Substitutions in a minibinder against dual specificity protein phosphatase 1

The target was dual specificity protein phosphatase 1 from Pentapetalae.

Target sequence: MERYKVLLPLMQRISTLKNDSTPCKIEEGLYLGSFGAAENRSELKSLNITHILTVSNSLSSLYPNDFAYKTISVSDKGDVDIAQYFEECFEFIEEGKRSGGVLVHCFLGRSRSVTIVLAYLMKKHGMSLALALEHVRKGRKEAWPNSGFIAQLKDLEKTLQGTSNLQG

Starting binder sequence: MKRFREGLKHIFSLKDSKKRKSAAKELLKEPDFKNLSLFTIVEQSAAQFPNDVDKAFFVFHLLKKVKAEQ

This is the structural model for those sequences.
């Protein structure tokens, strides 16, 4: 019976997300989390989050009358070109921060959404990838993008260092 | 339960969240499905999306919320 092959992973996801329902603050106006955080309407409202950036190919807007949504449809696979979306995500993050706050999330809040936030911190604040990851992991210990996304973040780091002061 | 799973596939194919919720409500109103246990809904969601646990979770979660509202 093949149903247990799929059913167990689904039950594990339900359990994981039940215990992971609070947005993790990364900096003023910027939060990171899982689908559990994205569905927690009361907490989102209490944190003055007004914008939700969804980085997933399998999720959709839950509260379109309450929040401004942007969706980047990508899977959590190393061969996915996520870097092509960095600039439009940065614009949305800046818009959300001006409005009140932005949640950046994916399904588990470990890879896709983390990659966007790392890229943002590197671009906005001139952080190295190592420093950006250290900063994010203080707020969310589970944060670790897949190896292909890490490679794309390293490429971004090289590009930013080539256009900025390397003292630092 | 094939008809139920076809309903899950249809719900996921819709782009609009309000349409998805409405389709979920109509599915759960059908006489054969109005009294399904949450475990059966989990099982059927997994069966419909056997290679994508995230999709299975999404449809299960939507149906759970709609069922609780009824």
């Amino acid at each position: 019976m093949e149903r247990y092959k799929v059913l167990l992973p689904l039950m594990q996801r339900i359990s994981t997300l039940k215990n992971d329902s609070t947005p993790c603050k990364i900096e003023e106006g910027l939060y990171l989390g899982s689908f559990g955080a994205a569905e927690n309407r009361s907490e989102l409202k209490s944190l003055n989050i007004t914008h939700i950036l969804t980085v997933s190919n399998s999720l959709s807007s839950l509260y379109p009358n309450d929040f401004a949504y942007k969706t980047i449809s990508v899977s959590d696979k190393g061969d996915v070109d996520i870097a092509q979306y960095f600039e439009e995500c940065f614009e949305f993050i800046e818009e959300g921060k001006r409005s009140g706050g932005v949640l950046v999330h994916c399904f588990l809040g470990r890879s896709r959404s983390v990659t966007i936030v790392l890229a943002y911190l590197m671009k906005k604040h001139g952080m190295s990838l190592a420093l950006a990851l250290e900063h994010v992991r203080k707020g969310r210990k589970e944060a670790w993008p897949n190896s292909g996304f890490i490679a794309q973040l390293k490429d971004l780091e090289k590009t930013l260092q080539g256009t900025s002061n390397l003292q630092g | 339960m094939k008809r139920f799973r076809e309903g899950l596939k249809h719900i996921f194919s819709l782009k609009d969240s309000k349409k998805r919720k409405s389709a979920a409500k109509e599915l759960l109103k059908e006489p054969d499905f109005k009294n399904l246990s949450l475990f059966t809904i989990v099982e059927q969601s997994a069966a419909q999306f056997p290679n994508d646990v995230d999709k299975a979770f999404f449809v299960f979660h939507l149906l759970k919320k709609v069922k609780a509202e009824q």

All structures, and all gains and losses in binding, were computed rather than measured.

1. The first variant placed K55L and F58D in helix 4 of the starting binder, which had no reliably modelled position on the target. With these substitutions, the binder was predicted to bind less avidly. Its position remained uncertain, so contacts could not explain the decline.

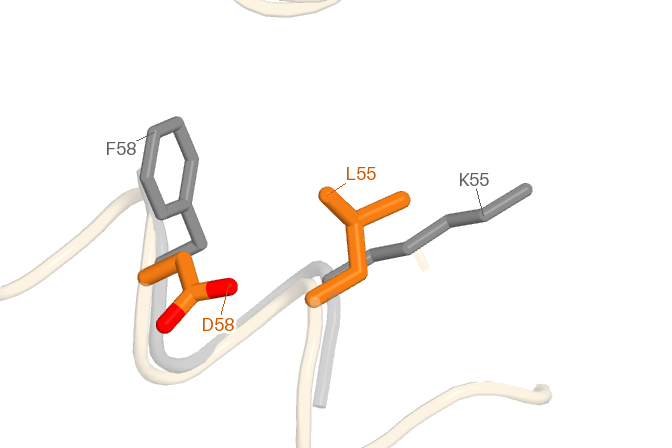
Close-up of K55L and F58D, with old side chains gray and new ones orange; target residues, blue in other close-ups, are too distant to be drawn. Here and below, any dashes link polar atoms that lie close in one sampled model; some don't hold up in repeat predictions, and the text doesn't count them.

2. F49Y, in a loop, and F57D, in helix 4, were also made in the starting binder, where neither phenylalanine had assignable contacts. Relative to that running best, predicted affinity was lowered. Again, no dependable interface emerged to suggest why.

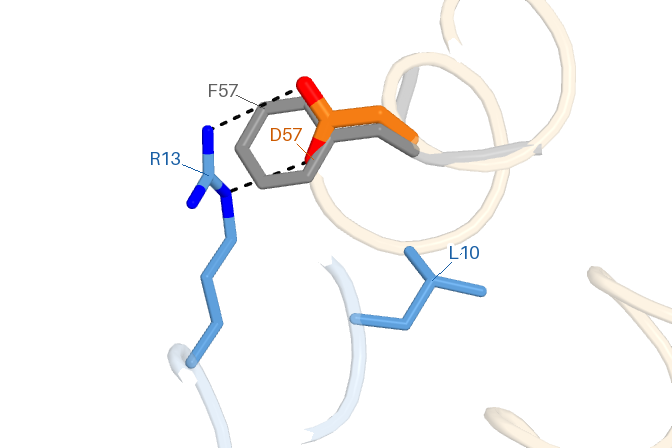
Close-up of F57D with target L10 and R13.

3. D54E and F58A changed two helix 4 residues whose partners were likewise unknown. Against the starting binder, this variant ranked far better and became the running best. E54 formed a salt bridge with target R112, hydrogen-bonded to target S56 and lay against target S58 and F107, while A58 met target S58 and L59. The longer acid probably reached its partners more easily, and alanine may have let the helix approach the target loop, but neither effect was isolated.

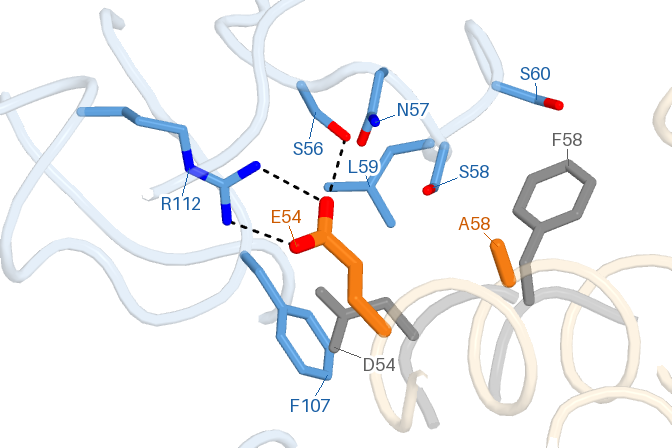
Close-up of D54E and F58A with target S56, S58, L59, F107 and R112.

4. F12H, V42I and E54V altered a helix 1 contact with target S58, a helix 3 contact with target L7 and L10, and the glutamate paired with target R112. The variant was predicted to associate far less readily than the running best and could not be placed reliably. Valine offers neither a charge nor a side-chain hydrogen bond, making E54V a plausible cause.

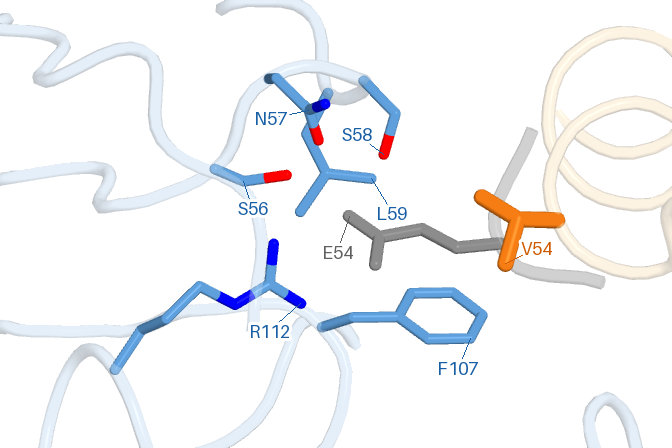
Close-up of E54V with target S56, F107 and R112.

5. V53Y and E54M replaced neighbours in helix 4: the valine resting on target V6, P9 and L10, and the glutamate engaging target S56 and R112. Once both were in the sequence, expected affinity was much lower, and the binding mode became uncertain. Methionine has length but no charge, and tyrosine may also have crowded the target helix.

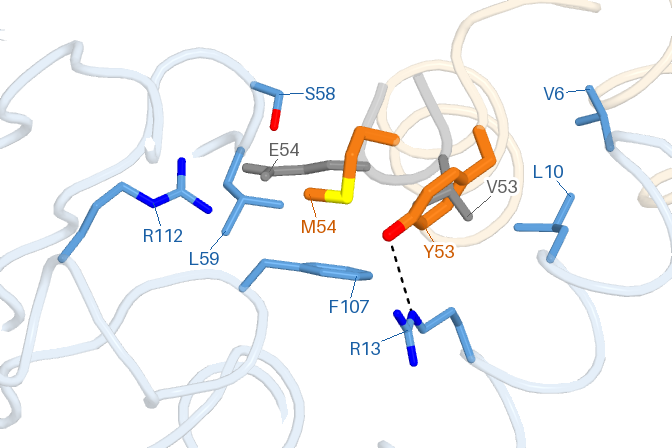
Close-up of V53Y and E54M with target V6, L10, F107 and R112.

6. This variant combined A23T, N51D and H61R. A23 in helix 2 had no consistent partner, loop residue N51 grazed target K5, and H61 in helix 4 touched target F35 and L62 and hydrogen-bonded to target E39. With these changes, modelled binding was less avid. D51 and R61 formed salt bridges with target K5 and E39, respectively, but R61 lost target L62. The new charge pairs may not have repaid the cost of shedding water.

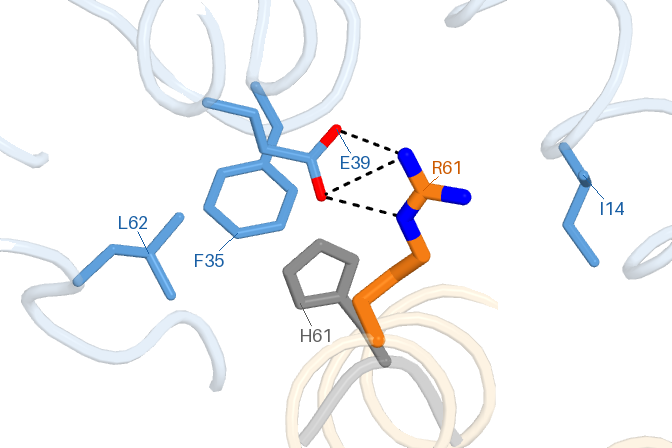
Close-up of H61R with target F35, E39 and L62.

7. F49Y, E54Y and K65L changed the salt-bridging glutamate and two marginal residues, F49 near target V6 and helix 4 residue K65 near target L62 and Y63. Relative to the running best, computed affinity fell sharply. L65 settled against target L62, but Y54 retained only target F107, and binder S17 and R20 lost their hydrogen bonds to the target backbone. Added nonpolar contact apparently could not replace the polar network.

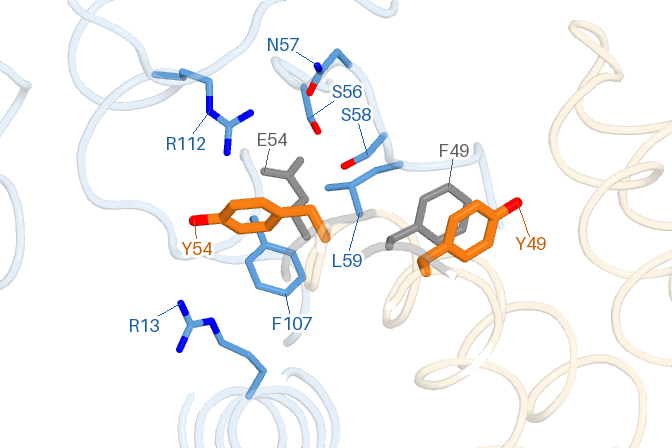
Close-up of E54Y and F49Y with target S56, S58, F107 and R112.

8. A46Y enlarged a helix 3 residue lying on target V6 and L7, and F57I removed a ring nestled among target L10, I14, L17, F35 and F107. The pair ranked below the running best. Y46 added target L10, while I57 gained target R13 but lost target L17 and F35. Isoleucine may have filled this hydrophobic patch less well, although the bulky tyrosine could also have contributed.

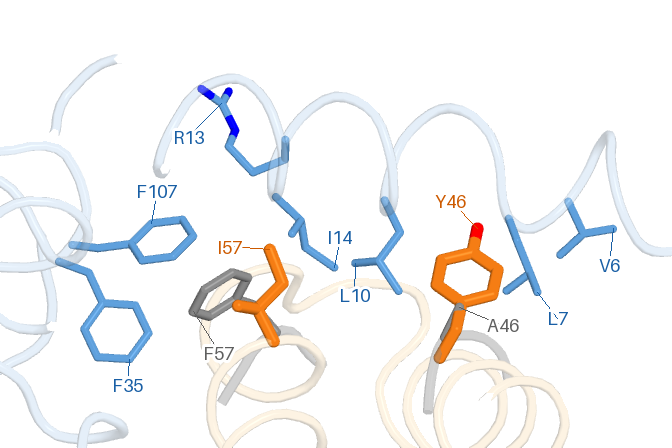
Close-up of A46Y and F57I with target V6, L7, L10, I14, F35 and F107.

9. S17N and R20Q in helix 2 accompanied A46I. S17 and R20 had hydrogen-bonded to the backbone of target S61 and S58, respectively, and A46 had touched target V6 and L7. The variant was expected to associate less readily than the running best. N17 added a hydrogen bond to target S61, Q20 switched to target S60, and I46 gained target L10, while binder A58 lost target L59. Losing the arginine's backbone bond, or adding bulk at position 46, may have outweighed the gains.

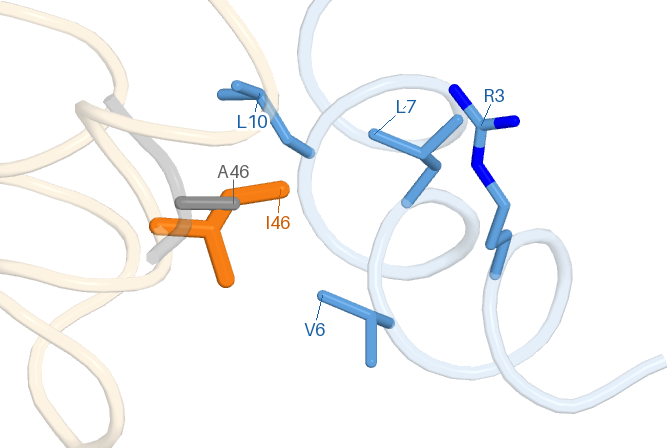
Close-up of A46I with target R3, V6, L7 and L10.

10. F49W and N51E changed loop residues that brushed target V6 and K5, and F57I again replaced the ring in the hydrophobic patch. With all three in place, predicted affinity was lower. Neither loop residue held a stable contact. I57 kept the ring's partners and added target R13, but binder V42 and V53 lost target L10, and binder A46 lost target V6. The branched side chain may have shifted how the helices sat.

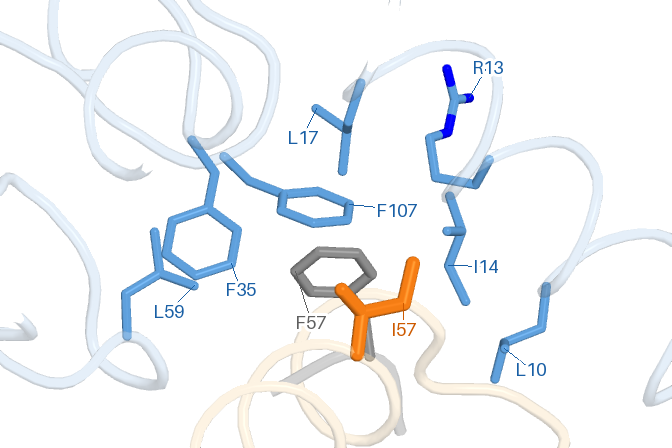
Close-up of F57I with target L10, R13, I14, L17, F35 and F107.

11. S17N, P50W and H61N altered the serine beside target S60 and S61, a loop proline skimming target K5 and V6, and the histidine against target F35, E39 and L62. The resulting binder was predicted to bind far less avidly. N17 bonded to target S60 instead of S61, W50 made only glancing contacts, and N61 kept just the hydrogen bond to target E39. Loosening at several points together was a possible cause.

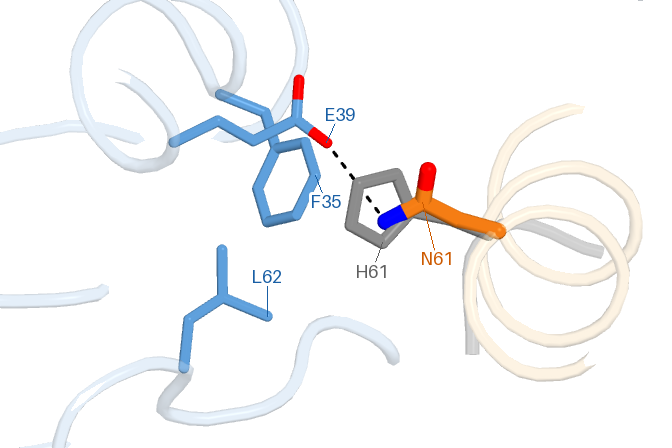
Close-up of H61N with target F35, E39 and L62.

12. D52V, K55H and A58Q came together. Loop residue D52 and helix residue K55 had scarcely reached target V6 and S58, respectively, whereas A58 sat against target S58 and L59. Relative to the running best, computed affinity was greatly lowered. No trustworthy complex remained to explain this, although crowding by glutamine would fit the uncertain placement seen with phenylalanine and aspartate at binder position 58.

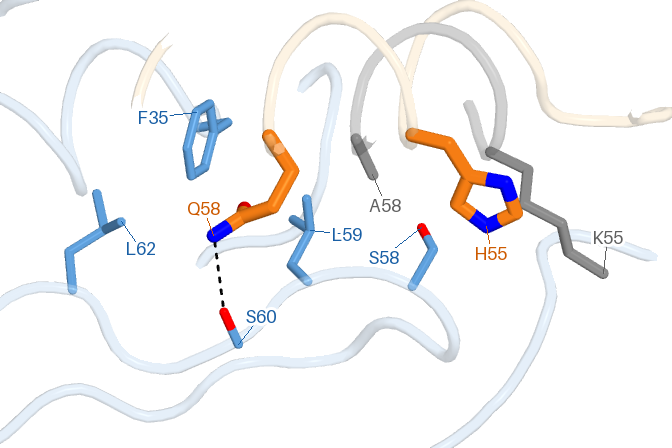
Close-up of A58Q and K55H with target S58, L59 and S60.

13. S17E, V42A and H61M replaced the serine bonded to the backbone of target S61, the valine on target L7 and L10, and the histidine bonded to target E39. The variant ranked better and was carried forward as the running best. E17 kept the backbone bond and added another to the target S61 side chain. A42 and M61 made only faint contact, but binder F39, A46 and V53 gained target L7, L10 and R13, respectively. The added bond and closer helix packing may have outweighed the losses, which included the bond from binder R20 to target S58.

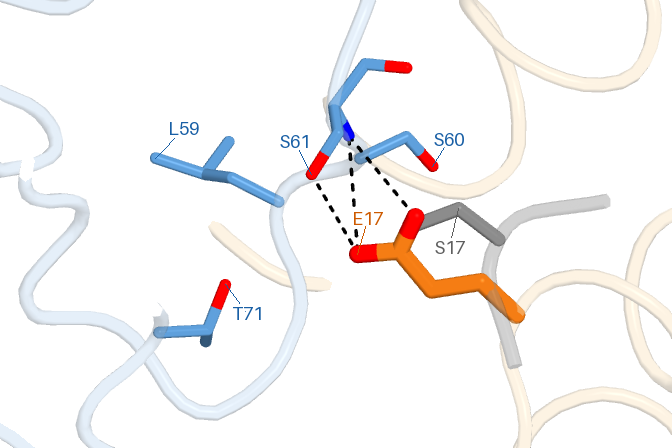
Close-up of S17E with target L59, S60, S61 and T71.

14. F12M, M61H and K65R changed a residue resting on target S58 and two that only grazed target E39 and L62. This variant was predicted to associate more readily and became the running best. M12 kept target S58, H61 regained target F35, L62 and the hydrogen bond to target E39, and R65 leaned on target L62. Binder R20 also recovered its backbone bond. Histidine's polar ring plausibly suited this mixed surface, so the preceding gain may have come despite H61M.

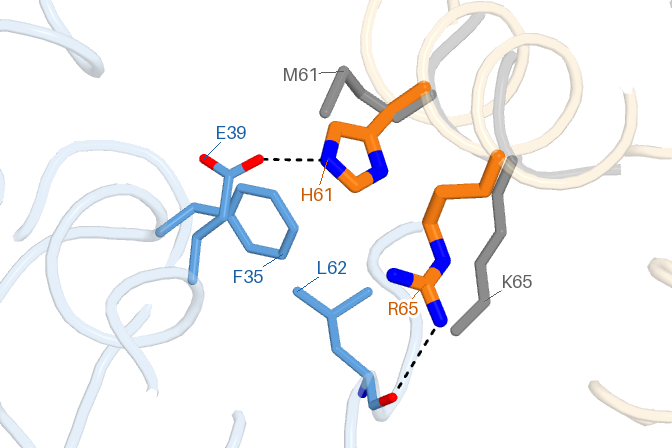
Close-up of M61H and K65R with target F35, E39 and L62.

15. E17I and E54S removed two glutamates, one bonded to target S61 and the other to target S56 and R112. Once both were replaced, expected affinity was far lower. I17 touched only target S60, and S54 hardly reached target S58 and F107. Isoleucine's side chain cannot hydrogen-bond, and serine is short and uncharged, so the lost polar contacts probably accounted for the drop.

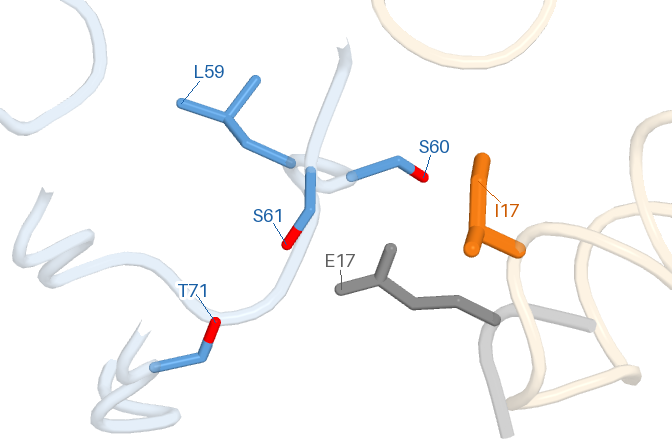
Close-up of E17I with target L59, S60, S61 and T71.

16. E17T, E54Y and H61L replaced the same glutamates and the histidine contacting target F35, E39 and L62. With these substitutions, modelled binding was far less avid, and the binder had no well-defined position. Contacts could not be assigned, but removing three polar anchors at once was a likely reason.

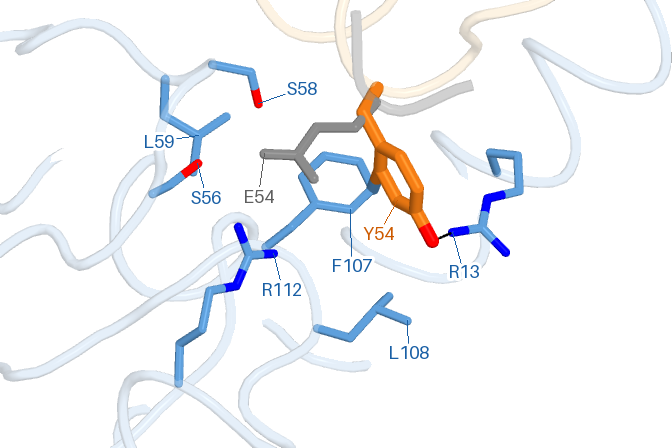
Close-up of E54Y with target S56, S58, F107 and R112.

Variant 14 was the best overall and ranked far above the starting binder. It carried F12M, S17E, V42A, D54E, F58A and K65R, and its interface was predicted with confidence.

Final binder sequence: MKRFREGLKHIMSLKDEKKRKSAAKELLKEPDFKNLSLFTIAEQSAAQFPNDVEKAFAVFHLLKRVKAEQ

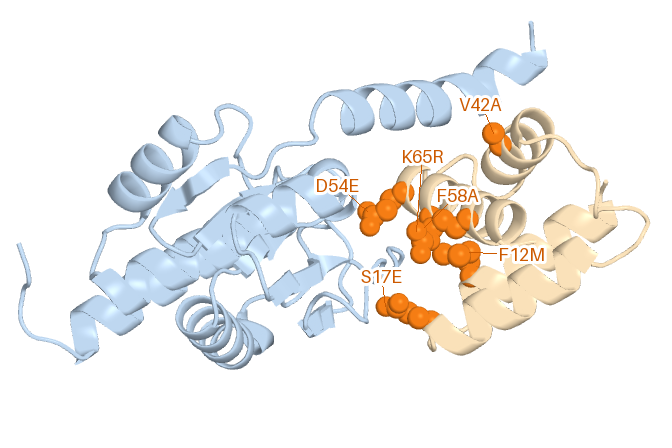
The whole final complex, with the target pale blue, the binder pale orange and side chains that differ from the start as orange spheres.

The predictions favored an interface centred on binder helix 4, although no substitution was tested alone. The clearest preference was for glutamate at position 54, reaching target S56 and R112; every variant that replaced it fared far worse. The best design also had a small alanine at 58 against target S58 and L59, phenylalanine at 57 in the hydrophobic patch around target L10, I14, F35 and F107, and histidine at 61 beside target F35, E39 and L62.

On one flank, the predictions favored binder E17 and R20 hydrogen-bonding to the target loop from N57 to S61. On the other, they favored compact nonpolar residues at binder positions 42, 46 and 53 along the target helix bearing L7 and L10, with binder F39 on target L7 and binder E43 paired with target R3. They disfavored variants with an uncharged residue at 54, more bulk at 46, 53 or 58, or no ring at 57, and extra peripheral salt bridges did not ensure better predicted binding.